Scientist: The target is a C2 domain-containing protein from Dioscorea, possibly just one domain of it: MASRTLEITLISAHGLKKVNIFSKMEVYALAWLSSDPCHSSRTFTDRDGGRNPTWNRHFRFSVPAGPDPGRGALHVTLRAHRAAGFDRIAGEVKIPLRDIFDGVGDGPGPMKLSSFQVRLPGFVKPKGMLRLSYRLGGVIAAVPSPRESSAVPAPVHRASGSFPPAGRKIRRCVAAAAA

The starting minibinder is: MSKYVRVSKKYLSQFSKEQKEAIQLIYVAFYGKEPKITKINPKDYLIPKELYELMELYLEIKKELQ

Structure prediction before any mutation:
């Protein structure tokens, strides 16, 4: 399968909704591709930035360059760290890959600096802005796929018929987290 | 009807912070929304049934890998 590198720098966010009542927000971000929900990239937690975190954290993703290269999205979720219990969502951003691929041919693309509205479930209006930069590498010829974790036996879910193949993806993701 | 499961802090202590982060992300990636989590009292939480099922699946798989 042909592919290309997507280089992302998660720079900062600002104007996030304050989701902590009694303490300063300590925010981190998680990023993943919709094509590979099992593998996310995480920033460190900015313990000082409150509603306006800064990370300047670089990630690399491999994206498909095949017949429909703009399909899918880059997802970013922002979370406020908590010492106990569960972290709270501070926002989410969905960036269609077609927007990232726009105007880029098969060669290495330029670095672009962009801002995206941060949305929070339950609110109609945006709750902040995410700043990031990105760059596509050149298209790389097909590379033999390494063996995926197919060594784990398929669940013995005798096709009960009522559950789609998505249940197997969930199990694979959970297995990856457990390893 | 909306379905929630009551879990204790002791149950949650089986999971590291990093493991809870990962399980929450899997929930978001597959269900398209953040789980609604309610602290009922100092020791107990209500969590969505689907999140509880992911946590149980995690424990099951972890035991199988040992």
């Amino acid at each position: 399968m042909a592919s290309r590198t997507l280089e992302i720098t998660l720079i900062s966010a600002h104007g996030l909704k304050k989701v902590n009542i009694f303490s300063k927000m300590e925010v981190y971000a998680l990023a993943w591709l919709s094509s590979d929900p099992c593998h996310s990239s995480r920033t460190f937690t900015d313990r000082d930035g409150g509603r306006n975190p800064t990370w300047n954290r670089h990630f690399r993703f491999s994206v498909p360059a095949g017949p429909d290269p703009g399909r899918g999205a880059l997802h970013v979720t922002l979370r406020a760290h908590r010492a106990a219990g569960f972290d709270r969502i501070a926002g989410e951003v969905k960036i269609p890959l077609r927007d990232i691929f726009d105007g880029v041919g098969d060669g290495p693309g330029p670095m672009k600096l962009s801002s995206f509205q941060v949305r929070l479930p339950g609110f109609v209006k945006p709750k902040g802005m995410l700043r990031l930069s990105y760059r596509l590498g050149g298209v790389i010829a097909a590379v033999p796929s390494p063996r995926e974790s197919s060594a784990v036996p398929a669940p013995v879910h005798r096709a009960s018929g009522s559950f789609p193949p998505a249940g197997r993806k969930i199990r694979r993701c959970v297995a990856a987290a457990a390893a | 009807m909306s379905k929630y499961v009551r879990v204790s802090k002791k149950y949650l202590s089986q999971f590291s912070k990093e493991q809870k982060e990962a399980i929450q992300l899997i929930y978001v990636a597959f269900y398209g929304k953040e789980p609604k989590i309610t602290k009922i009292n100092p020791k107990d939480y209500l969590i969505p049934k689907e999140l509880y099922e992911l946590m149980e699946l995690y424990l099951e798989i972890k035991k199988e890998l040992q």

Colleague: Every structure and binding effect we discuss is computed rather than measured.

Scientist: The first variant is K9→S + V28→A. Binder K9, in helix 1, has no steady target contact, while V28, in helix 2, rests against target W32. Is this predicted to strengthen or weaken binding?

Colleague: Predicted to strengthen it, so this becomes the reference, the design we build on and compare against. S9 stays off the interface, and A28 still meets W32. The smaller side chain may let helix 2 settle better, though neither substitution is tested alone.

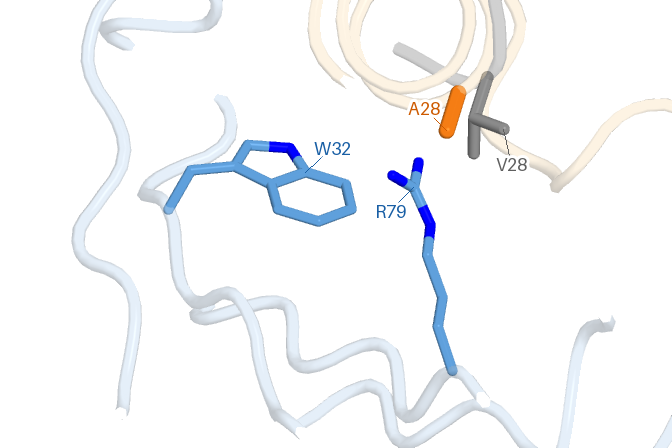
V28→A beside target W32 and R79, with the old side chain gray, the new one orange and target residues blue. Dashes in these pictures mark polar contacts in a single prediction; a bond that most other predictions lack is treated as absent in the text.

Scientist: Binder K20, in helix 2, touches target G85, and Y58, in helix 3, lies against target V174 and A178. Rate K20→E + Y58→S: helps, hurts, or neutral?

Colleague: It hurts predicted binding, so the reference stays. E20 and S58 only graze those partners. Serine probably leaves a hydrophobic patch uncovered, but the charge reversal may also cost something.

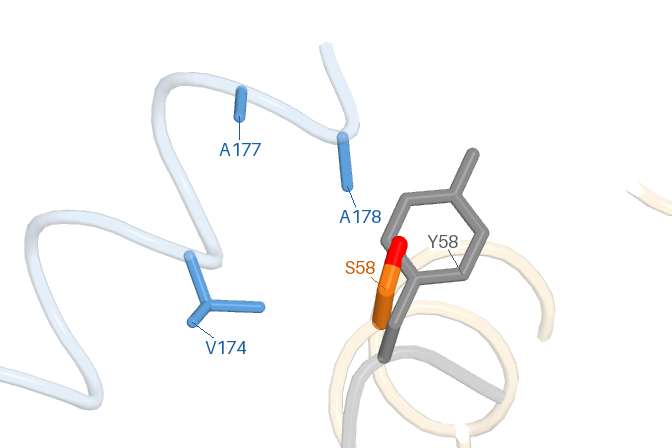
Y58→S with target V174, A177 and A178.

Scientist: Binder A29, in helix 2, touches target W32 and P37; E53, in helix 3, has no steady partner. Does A29→M + E53→D lose or gain affinity?

Colleague: It gains predicted affinity and becomes the reference. M29 keeps both contacts and reaches target C38 and S40, while D53 remains off the interface. Methionine's long, flexible chain filling space along that loop is the likelier explanation.

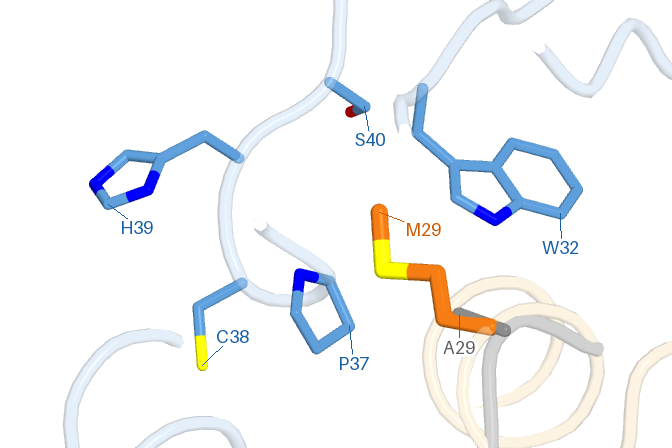
A29→M with target W32, P37, C38, H39 and S40.

Scientist: Next is E21→F + M55→F. Binder E21, in helix 2, touches target Y28, forms a salt bridge with R42 and makes a backbone hydrogen bond to R79. Binder M55, in helix 3, meets target F86. Stronger or weaker?

Colleague: Predicted to be weaker. F21 lies against target Y28 and L30, and F55 still meets F86, but the salt bridge and hydrogen bond disappear. Aromatic packing may not repay those losses.

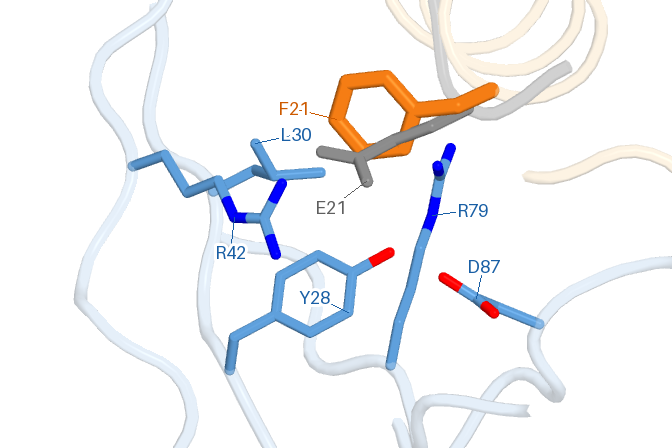
E21→F with target Y28, L30, R42, R79 and D87.

Scientist: Binder Q24, in helix 2, leans on target R79, and M29 spans target W32, P37, C38 and S40. How do you rate Q24→E + M29→A?

Colleague: It hurts badly in the prediction. A29 reaches only W32 and P37. E24 makes a backbone hydrogen bond to R79 and touches target F86. Losing methionine's reach probably matters, and an acid near target D87 could add repulsion.

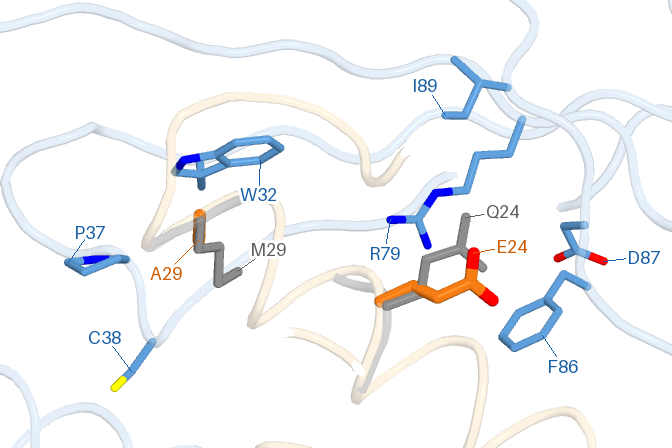
M29→A and Q24→E with target W32, P37, C38, R79, F86 and D87.

Scientist: Binder L25, in helix 2, sits against target L30 and W32, and L54, in helix 3, against target I170. Does L25→T + L54→I lose or gain affinity?

Colleague: It gains a great deal of predicted affinity and is the new reference. T25 keeps L30, gives up W32 and hydrogen-bonds to target R79, while I54 still meets I170. Threonine offers both a methyl for packing and a hydroxyl for bonding, which plausibly suits this mixed surface, although I54 may contribute.

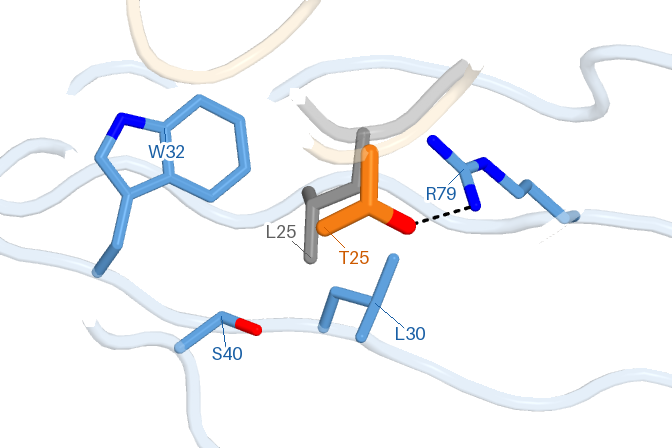
L25→T with target L30, W32, S40 and R79.

Scientist: In helix 2, binder A22 grazes target A177, while Q24 now touches target R79 and F86 and hydrogen-bonds to R79 and the D87 backbone. Does A22→M + Q24→D strengthen or weaken binding?

Colleague: Predicted to weaken it greatly. No reliable bound arrangement emerges, so there are no new contacts to interpret. Crowding by methionine or loss of glutamine's bonds are only guesses.

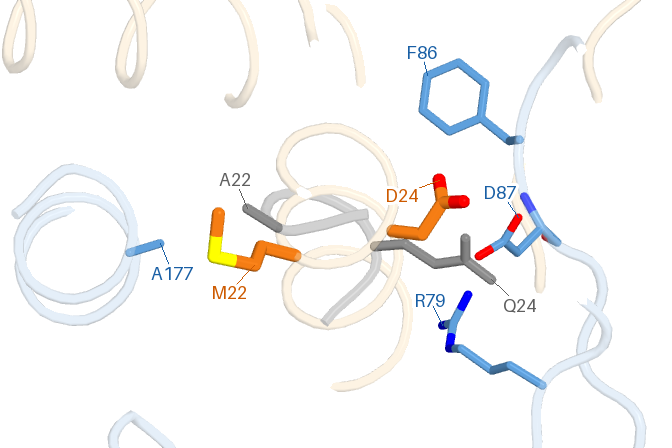
Q24→D and A22→M with target R79, F86, D87 and A177.

Scientist: Binder F30, in helix 2, bridges target P37 and C38 and the helical K169, I170 and C173. Binder L57, in helix 3, touches target R171 and V174. Does F30→L + L57→E help or hurt?

Colleague: It is predicted to be neutral and isn't kept. L30 loses C38 and C173. E57 forms a salt bridge with R171, but binder E60 loses its own, so one charge pair may simply replace another.

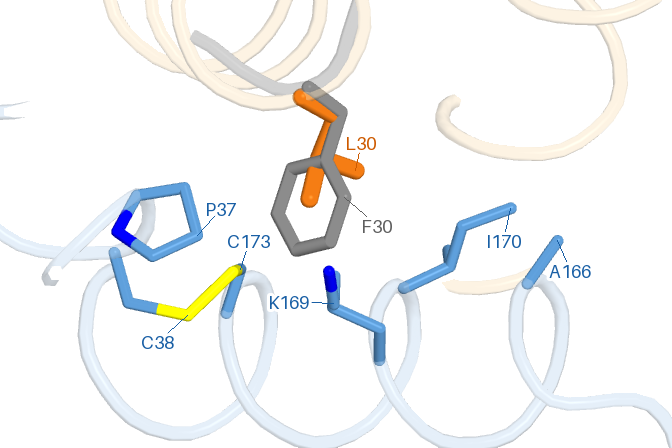
F30→L with target P37, C38, K169, I170 and C173.

Scientist: Binder E34, in a loop, pairs with target R79, hydrogen-bonds to T77 and touches I89 and E92. Binder E64, in helix 3, pairs with target R171. Does E34→R + E64→R lose or gain affinity?

Colleague: It loses heavily in predicted affinity, and the binder cannot be placed with confidence. Both substitutions put positive charge where an acid faced an arginine, so repulsion is a reasonable inference.

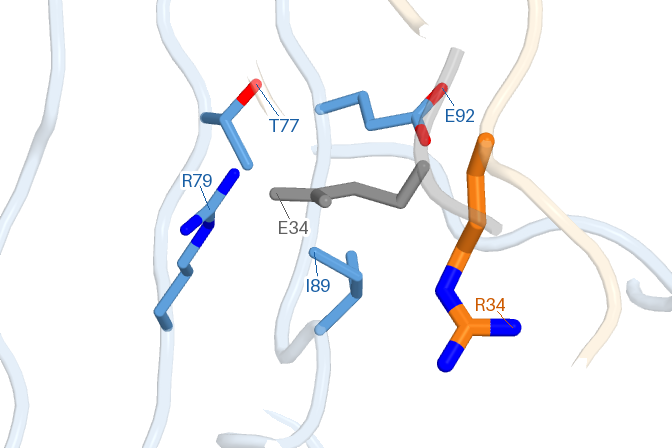
E34→R with target T77, R79, I89 and E92.

Scientist: Binder loop residue K33 brushes target E92, and L57 rests on target R171 and V174. Is K33→R + L57→E expected to strengthen or weaken binding?

Colleague: Neither; predicted binding stays about the same. R33 hardly reaches E92, and E57 again takes the R171 salt bridge from binder E60, suggesting another acid here adds little.

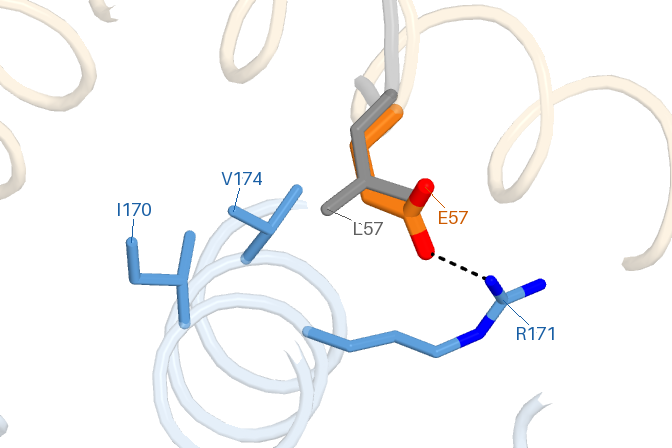
L57→E with target I170, R171 and V174.

Scientist: Binder Q14, in helix 1, has no lasting target contact, and K33 only skims target E92. How does Q14→L + K33→R rate?

Colleague: Neutral, by prediction. The contacts are unchanged, and both positions seem too peripheral for these substitutions to matter.

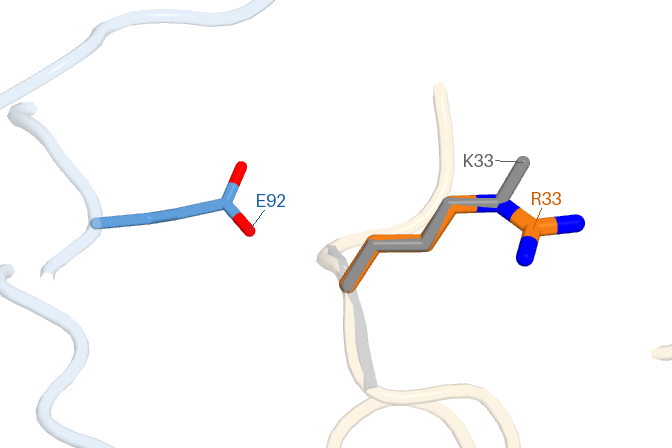
K33→R with target E92.

Scientist: Binder R6, in strand 1, is off the interface, while I61, in helix 3, nestles against target R171, V174 and A175. Does R6→K + I61→V lose or gain affinity?

Colleague: Neither gain nor loss is predicted. K6 makes no steady contact, and V61 keeps all three partners, so a slightly smaller branched side chain appears sufficient.

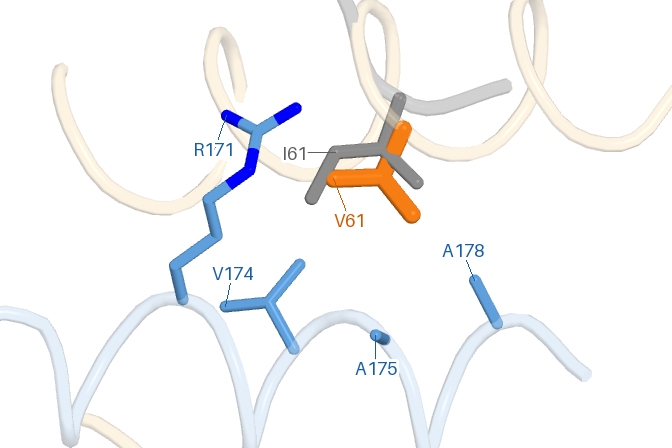
I61→V with target R171, V174, A175 and A178.

Scientist: Binder K17, in helix 2, pairs with target D87 and hydrogen-bonds to the backbone at R82 and G85. Binder L65, in helix 3, touches target A178. Is K17→R + L65→I stronger or weaker?

Colleague: Predicted binding is about the same. R17 keeps D87 and R82 and trades G85 for target H81, but approaches the target's positively charged R42. Those changes may cancel. I65 still touches A178.

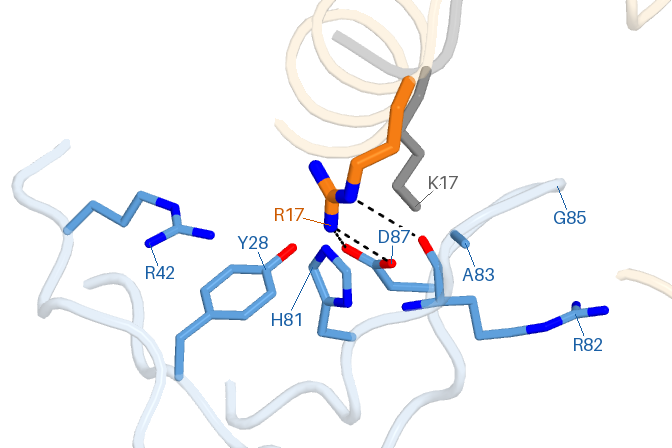
K17→R with target R42, H81, R82, G85 and D87.

Scientist: Binder A28 sits on target W32, and E64 forms its salt bridge with target R171. Rate A28→K + E64→F.

Colleague: It hurts predicted binding severely. K28 keeps W32, touches target T77 and pairs with target E92, but F64 finds no steady partner, and binder E34 loses its hydrogen bond to T77. The lost R171 bridge, crowding by lysine, or both could outweigh the new pair.

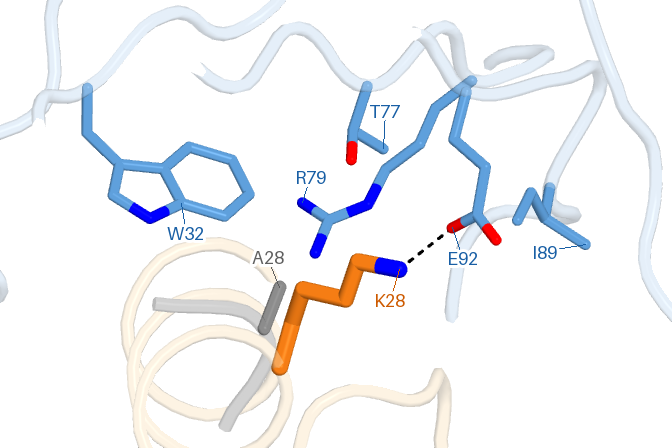
A28→K with target W32, T77, R79, I89 and E92.

Scientist: In helix 3, binder Y58 covers target V174 and A178, and E60 pairs with target R171. Does Y58→L + E60→I lose or gain affinity?

Colleague: A large loss is predicted, with no trustworthy bound structure. Removing both an aromatic ring and a salt bridge may loosen the hold on the target helix, but their shares can't be separated.

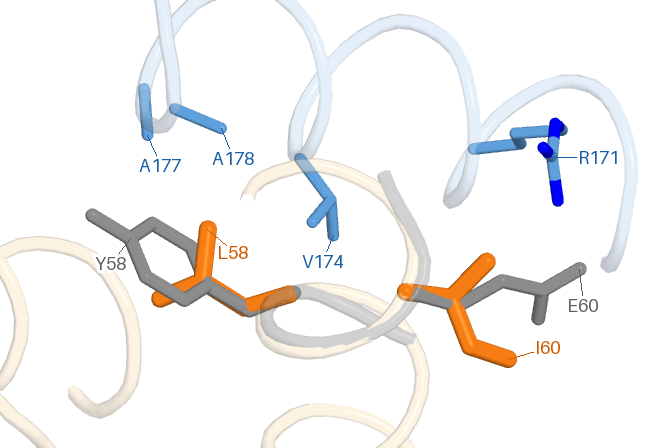
Y58→L and E60→I laid onto the reference's pose, with target R171, V174, A177 and A178.

Scientist: Binder T25 touches target L30 and hydrogen-bonds to R79; I61 contacts target R171, V174 and A175. Does T25→P + I61→M strengthen or weaken binding?

Colleague: Predicted to weaken it sharply. P25 keeps L30 but loses the hydrogen bond, and M61 loses V174. Proline lacks both the hydroxyl and a backbone amide hydrogen, so it may also distort helix 2.

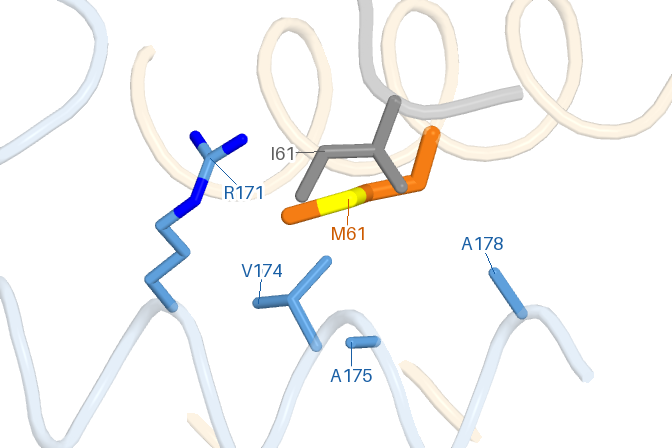
I61→M with target R171, V174, A175 and A178.

Scientist: Binder Q24 engages target R79, F86 and the D87 backbone, and M29 covers target W32 and P37 through S40. Does Q24→D + M29→I help or hurt?

Colleague: It hurts greatly in the prediction. D24 gains a salt bridge with R79 but sits near negatively charged D87, and binder T25 loses its bond to R79. I29 reaches only W32 and P37. Charge repulsion and reduced loop coverage are both plausible causes.

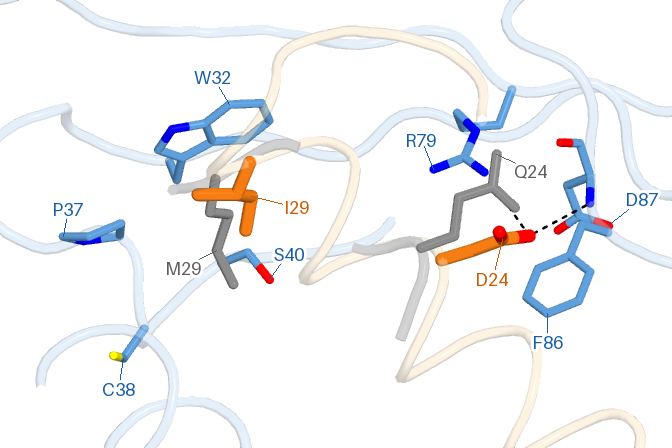
M29→I and Q24→D with target W32, P37, C38, S40, R79, F86 and D87.

Scientist: Which design is best overall?

Colleague: The one carrying K9→S + L25→T + V28→A + A29→M + E53→D + L54→I. It is predicted to bind far better than the start, with a confidently modelled interface: MSKYVRVSSKYLSQFSKEQKEAIQTIYAMFYGKEPKITKINPKDYLIPKELYDIMELYLEIKKELQ

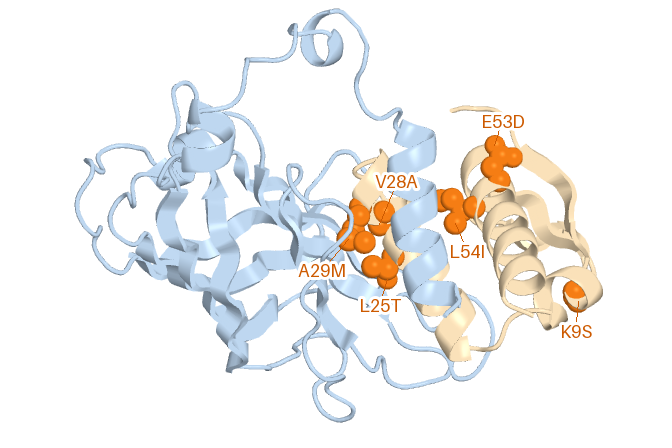
The final complex, with the target pale blue, the binder pale orange and side chains that differ from the start as orange spheres.

Scientist: What does this target want from a binder?

Colleague: The substitutions all come in pairs, so preferences at single positions are inferences. In binder helix 2, the predictions favor threonine at 25 to bond with target R79, a small residue at 28 against target W32, and a long, flexible methionine at 29 along the target's P37 to S40 loop. Position 30 accepts phenylalanine or leucine. They also favor a positive residue at 17 for target D87, neutral glutamine at 24, and acids at 21 and loop position 34 for target R42 and R79.

In helix 3, they favor hydrophobic side chains at 51 and 55 against target F86, and at 54, 61 and 65 along the target helix, with tyrosine at 58 and acids at 60 and 64 facing target R171. The changes to avoid, on these predictions, are an acid at 24, proline at 25, shorter side chains at 29 or 58, and removing or reversing the negative charges that meet the target's arginines.